The binder covers a patch of helices and loops on a lysozyme inhibitor LprI family protein from an unclassified Bradyrhizobium, along with a short strand near the start of the target's chain. It is a 74-residue minibinder built around a helix and four strands.

Target sequence, possibly one domain of the protein: MKHGRIRACDSISASSVTSPNERGKLMHAFAALLLALLINSPSSVAAAEPSSPSRKLCDPQKIRQTNVWVDCLQNALDKSETGLTTLVGKIAAAMRANDMLEEPKRDENRKLFEATQMKWLQLRDDDCKSFAANHAGLGFGAAQFRLVCLLDETVAREQTLKRRYRDDLQ

Starting binder: SFEELGVDPEELERQLYDAIKAGITEVVLEIPDEDNHLRRLTVFITPRSDDRYTIYIVDENGNFYRFNVVVEDD

Here is the predicted structure of the unmutated complex.
Amino acid sequence: MKHGRIRACDSISASSVTSPNERGKLMHAFAALLLALLINSPSSVAAAEPSSPSRKLCDPQKIRQTNVWVDCLQNALDKSETGLTTLVGKIAAAMRANDMLEEPKRDENRKLFEATQMKWLQLRDDDCKSFAANHAGLGFGAAQFRLVCLLDETVAREQTLKRRYRDDLQ
Amino acid sequence: SFEELGVDPEELERQLYDAIKAGITEVVLEIPDEDNHLRRLTVFITPRSDDRYTIYIVDENGNFYRFNVVVEDD
Repeated sequence: MKHGRIRACDSISASSVTSPNERGKLMHAFAALLLALLINSPSSVAAAEPSSPSRKLCDPQKIRQTNVWVDCLQNALDKSETGLTTLVGKIAAAMRANDMLEEPKRDENRKLFEATQMKWLQLRDDDCKSFAANHAGLGFGAAQFRLVCLLDETVAREQTLKRRYRDDLQ
Repeated sequence: SFEELGVDPEELERQLYDAIKAGITEVVLEIPDEDNHLRRLTVFITPRSDDRYTIYIVDENGNFYRFNVVVEDD
């Protein structure tokens, strides 16, 4: 049989990931929730079951094939990172346009903001690597936990920056 | 390119091609590195079109890679 070829057109490296099955984490959350019901008020328990962006965008109960689910998560992460990058650009532009400050101070404040965002990106990558490592067996599940973590943290950061800089963005 | 994975790129290409032709969407491959140590790669394969695929690879250290590939049959 003749050997066919595959040829990579493009590659994109990502941070290190290992992950356990997300369903296993959900089972641990159920056990903790049952204990909390015996100890805590019902309203506190109800507030402890958040709807995460990764579950809303790429519901694993609707996307039953793992490869399709991983692809959904990566595509959602790409879009979220683009949205965050756009938002960071808008905040930096607002800092450059802040007539209440002299230009050297505006520039210094913008550089500090941009440097902080770069440090946050490294922190996100390290956090999600650690999370995936703590919940993964070798191989299977690593991509899922990493992508879930990255997507949820990226969306959360975007919301934090929107809230923090709301007046500057208007 | 597959070379950033630190494994034999020709053997990885061959095993990926076989997986694609078998319709496999998730598989663990064992590919020798330059020291002939077998490395385990977890692979997810997503078809895009008749001859195009997106391949996600997770190595033993948890590094995550994405490749867009074209299948060329002889």

Every structure and binding effect here is computed, and none is measured. Each variant adds binder mutations to the working design, the best so far, and is compared with it.

## Variant 1: four scattered sites

What do S1E, Y17H, I45A and N61T do together?

Prediction: The variant is a poorer predicted binder, and no reliable pose emerges. In the starting design, binder Y17 rests against target G4, R5 and I6, while the backbone of binder I45 hydrogen bonds to target N67. Smaller side chains may support these contacts less well.

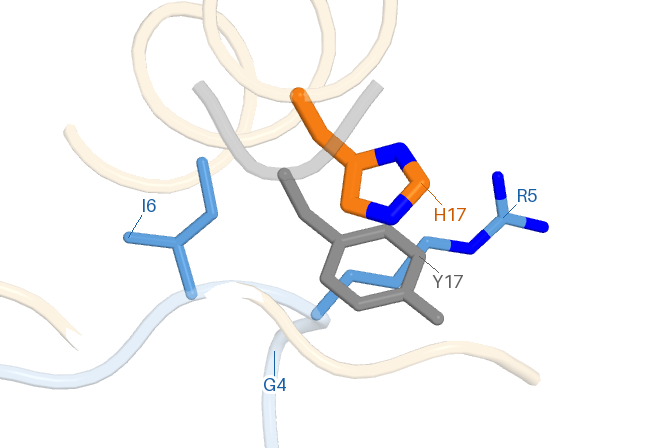
Y17H beside target G4, R5 and I6, with the old side chain gray, the new one orange and the target blue. In every panel, a dashed line is a polar contact in that particular model; the text follows the consensus of the predictions, so the two can differ.

## Variant 2: along strand 2

How do T42H and R48K fare?

Prediction: The calculation favors the pair, and both join the working design. Histidine lies against target F140, as threonine did, and lysine preserves the salt bridge to target D71. A ring may suit F140 better, though the contacts show no clear gain.

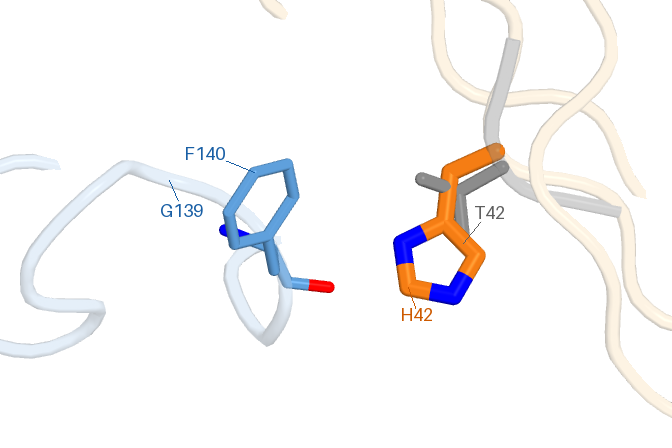
T42H with target G139 and F140.

## Variant 3: loop, helix and strand 4

What follows from E4D, E13Y, Y17A and R66K?

Prediction: This variant scores far below the working design, and its placement is uncertain. Binder E13 and Y17 both touched target I6, while binder R66 lay along target Q74 and paired with D78. Lysine retains the charge with less reach, but any of the four mutations could be responsible.

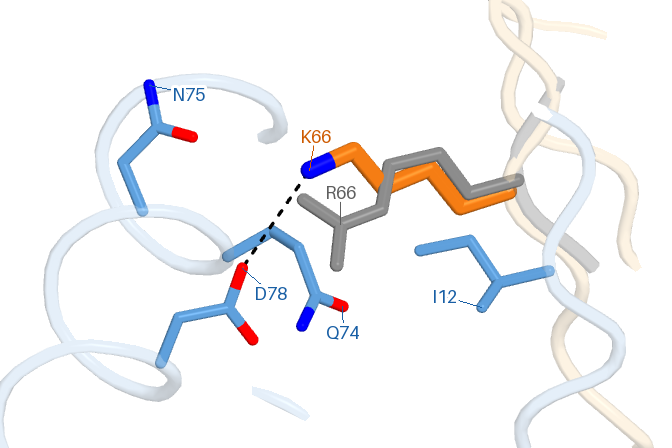
R66K near target I12, Q74, N75 and D78.

## Variant 4: positions 42 and 46

What happens with H42T and T46E?

Prediction: They are predicted to weaken binding, leaving no dependable pose. Position 42 gives up the ring that met target F140. Binder T46 hydrogen bonded to the backbone of target N67 and touched D71, an acid that could repel the incoming glutamate.

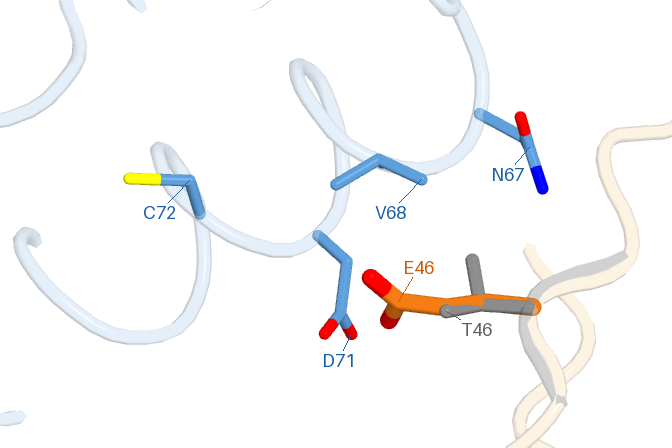
T46E laid onto the earlier pose, with target N67 and D71.

## Variant 5: two aromatics, two arginines

How does the binder respond to F2V, Y17N, R40L and R66N?

Prediction: The set is strongly disfavored, and the model cannot place it reliably. Both binder rings that met target I6 are gone, and neutral asparagine cannot reproduce the salt bridge from binder R66 to target D78. Binder R40 had no consistent contact to lose.

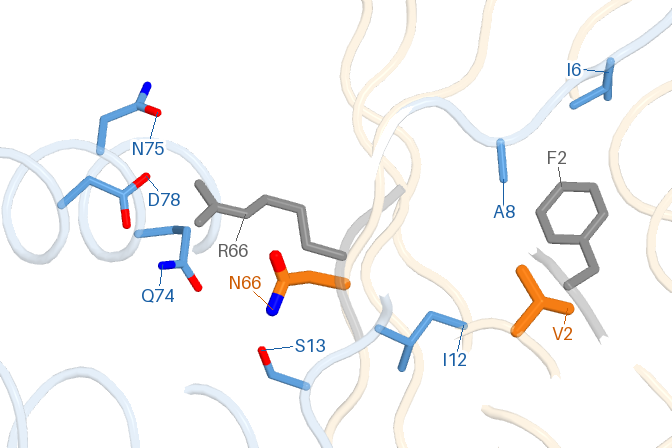
R66N and F2V with target I6, Q74 and D78.

## Variant 6: acids and amides

What comes of E26Q with N63D?

Prediction: The result is a much better predicted binder and becomes the working design. Both positions previously only grazed the target. Now binder Q26 sits against target F140, binder D63 forms a salt bridge with target K129, and the backbone of binder G62 hydrogen bonds to target R146. The pair plausibly moves negative charge from a greasy neighborhood to a basic one.

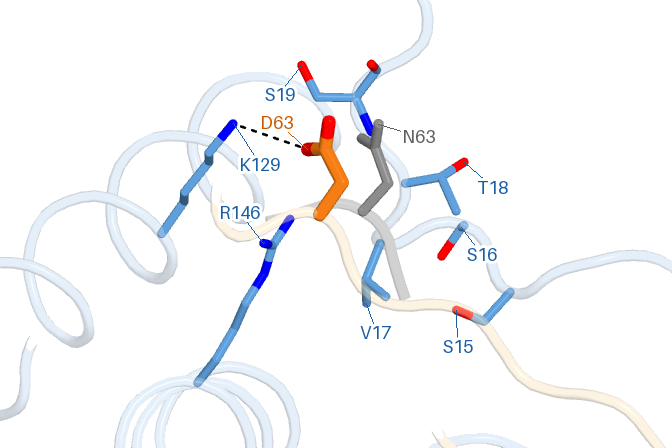
N63D with target K129 and R146.

## Variant 7: positions 52 and 63

What about R52N and D63E?

Prediction: The variant falls far below the working design and has no trustworthy pose. Binder R52 only brushed target C9, whereas binder D63 paired with target K129. Glutamate's extra carbon may misplace that charge, although R52N could also contribute.

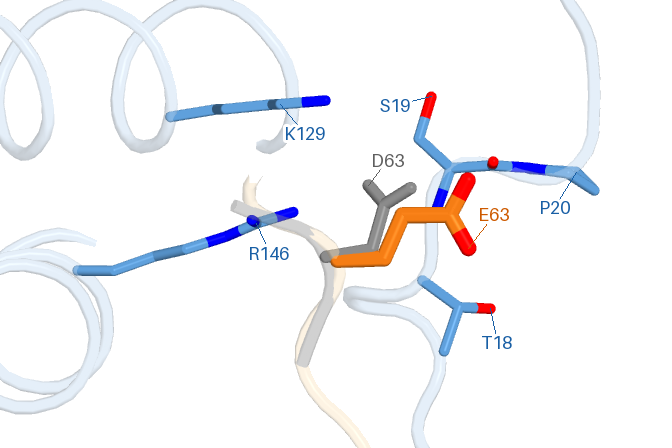
D63E laid onto the earlier pose, with target K129 and R146.

## Variant 8: position 64

What does F64L do alone?

Prediction: It is predicted to strengthen binding and is kept. Leucine still contacts target A143 and L147 but lets go of V17. Elsewhere, binder N68 gains a hydrogen bond to target D10, and binder V70 leaves target C9. The smaller hydrophobe may fit the helix surface more comfortably.

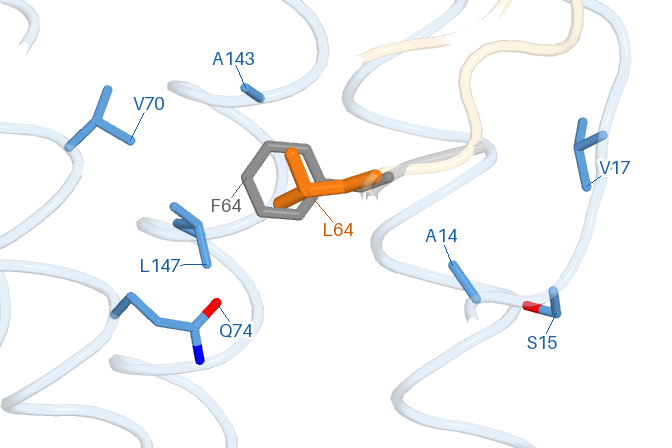
F64L with target V17, A143 and L147.

## Variant 9: two neighboring pairs

How do V27E, V28I, R66E and F67Y fare?

Prediction: The calculation heavily disfavors them and settles on no convincing pose. R66E puts an acid where arginine paired with target D78, so repulsion is a reasonable suspect. The other mutations alter binder residues beside target F140 and S11.

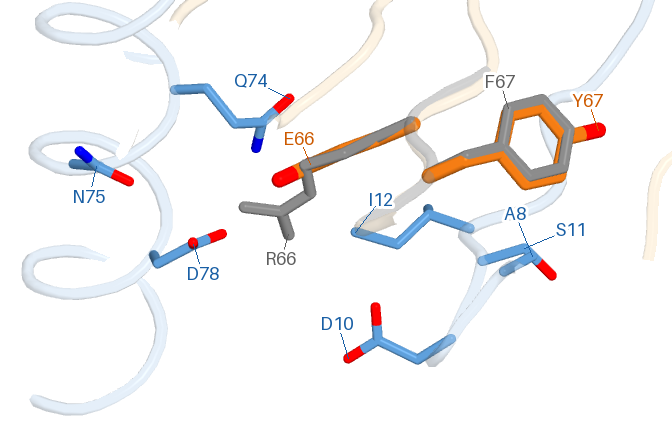
R66E and F67Y laid onto the earlier pose, with target S11, Q74 and D78.

## Variant 10: positions 44 and 63

What is the effect of F44R and D63N?

Prediction: This is a much poorer predicted binder, and its pose shifts. Binder F44 nestled among target T66, N67, V70 and F140, but arginine ends up against M118 and Q122. Binder N63 lacks the salt bridge to target K129 and hydrogen bonds to R110 instead. Losing both a hydrophobic anchor and a charge pair probably unseats the binder.

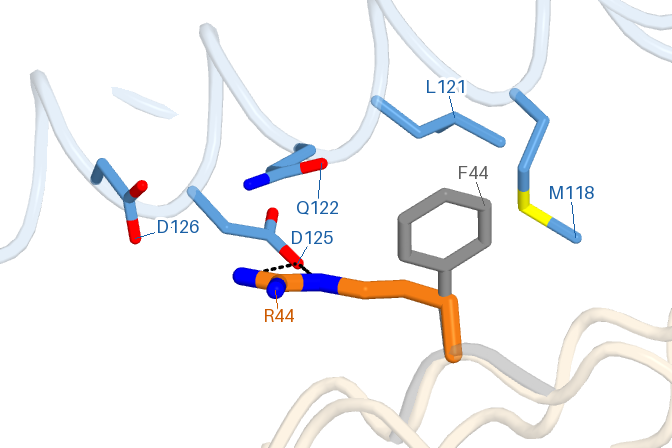
F44R with target M118 and Q122, the old binder laid onto the new pose.

## Variant 11: positions 44 and 60

Where do F44M and E60L leave the design?

Prediction: It scores far below the working design. Methionine still reaches target V70 and F140 but misses T66 and N67, suggesting that a flexible chain fills this site less well than a ring. Binder position 60 goes from skimming target L138 to having no lasting contact.

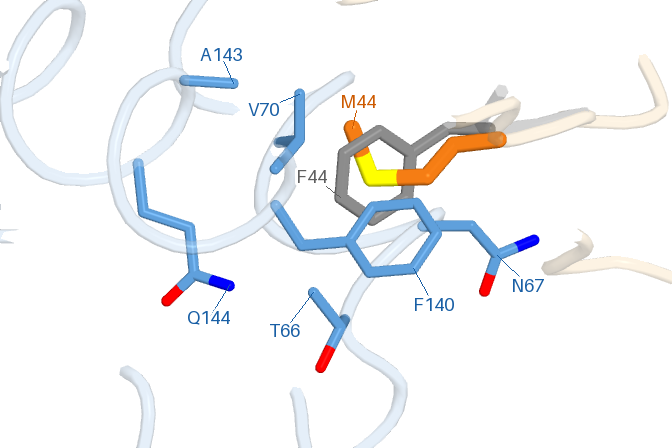
F44M with target T66, N67, V70 and F140.

## Variant 12: across three strands

What do Q26E, V27T, H42D and G62N bring?

Prediction: They are expected to weaken binding sharply. Binder positions 26, 28 and 42 all lose contact with target F140, perhaps because the new acids make poor partners for its ring. Binder N62 retains the backbone hydrogen bond to target R146 and adds contact with A142.

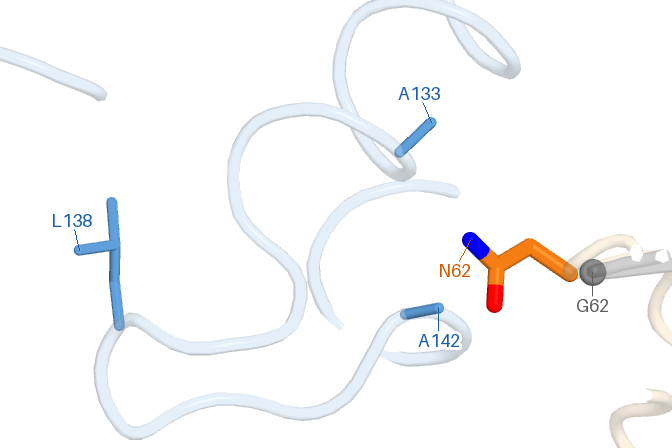
G62N with target A133, L138 and A142.

## Variant 13: helix and middle strands

How do E13D, F44Y, T46V and I55L perform?

Prediction: The variant scores above the working design, and all four mutations carry forward. Binder Y44 keeps phenylalanine's contacts and adds hydrogen bonds to target Q144 and the F140 backbone, a plausible source of the gain. Binder V46 trades a hydrogen bond for packing against target N67 and still touches D71. Binder D13 holds target I6 and adds R5, while binder L55 stays off the interface. Some contacts with target S11 and I12 disappear.

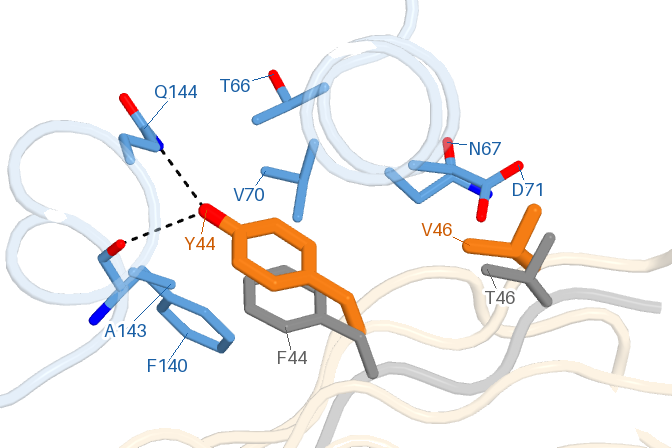
F44Y and T46V with target N67, D71, F140 and Q144.

## Variant 14: positions 42 and 72

What changes with H42I and E72D?

Prediction: The pair is disfavored by the calculation. Isoleucine loses histidine's contacts with target G139 and F140, and binder Y44 loses its hydrogen bond to the F140 backbone. Binder D72 keeps the salt bridge to target R7, but the shorter acid no longer packs against it.

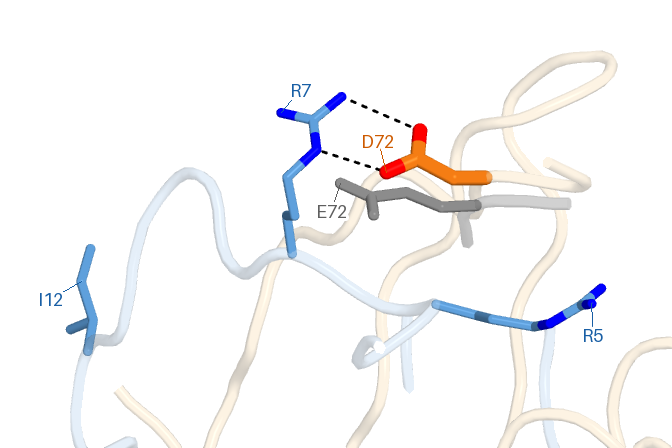
E72D with target R5, R7 and I12.

## Variant 15: positions 51 and 56

What results from D51E and Y56M?

Prediction: The variant is a far poorer predicted binder. Binder Y56 spanned target V70, D71 and Q74 and hydrogen bonded to D71. Methionine loses Q74 and that bond, and binder V58 slips off target A143. Neither acid at binder position 51 makes a consistent contact, so the missing tyrosine is the likelier cause.

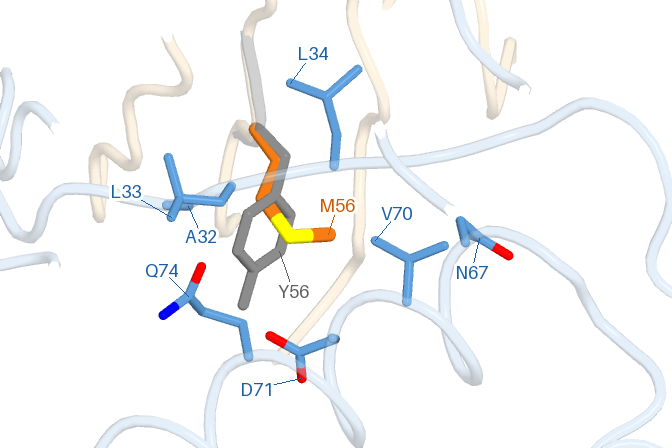
Y56M with target V70, D71 and Q74, the old binder laid onto the new pose.

## What the target wants

The best design is variant 13, a far better predicted binder than the start, with a confidently modelled interface. It carries E13D, E26Q, T42H, F44Y, T46V, R48K, I55L, N63D and F64L.

Final binder: SFEELGVDPEELDRQLYDAIKAGITQVVLEIPDEDNHLRRLHVYIVPKSDDRYTLYIVDENGDLYRFNVVVEDD

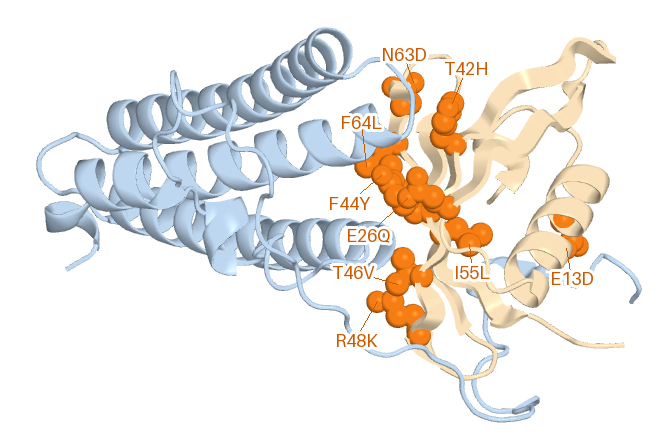
The final complex, with the target pale blue, the binder pale orange and side chains that differ from the start as orange spheres.

Most mutations come in groups, so individual preferences are largely inferred. The predictions favor surrounding target F140 with binder Q26, V28, H42 and an aromatic at 44, where tyrosine adds hydrogen bonds. They also favor tyrosine at binder position 56, across target V70, D71 and Q74, and leucine at 64, against target A143 and L147.

Around this core, charges are complementary: binder K48 meets target D71, binder R66 meets target D78, and binder D63 meets target K129 and R146. The binder's last strand and tail pair with the target backbone from R5 to C9, while binder F2, D13 and Y17 cover target I6.

The predictions argue against acids at binder positions 26, 42 and 46, losing the rings at 17, 42, 44 or 56, and replacing D63 or R66, even with a residue of the same charge.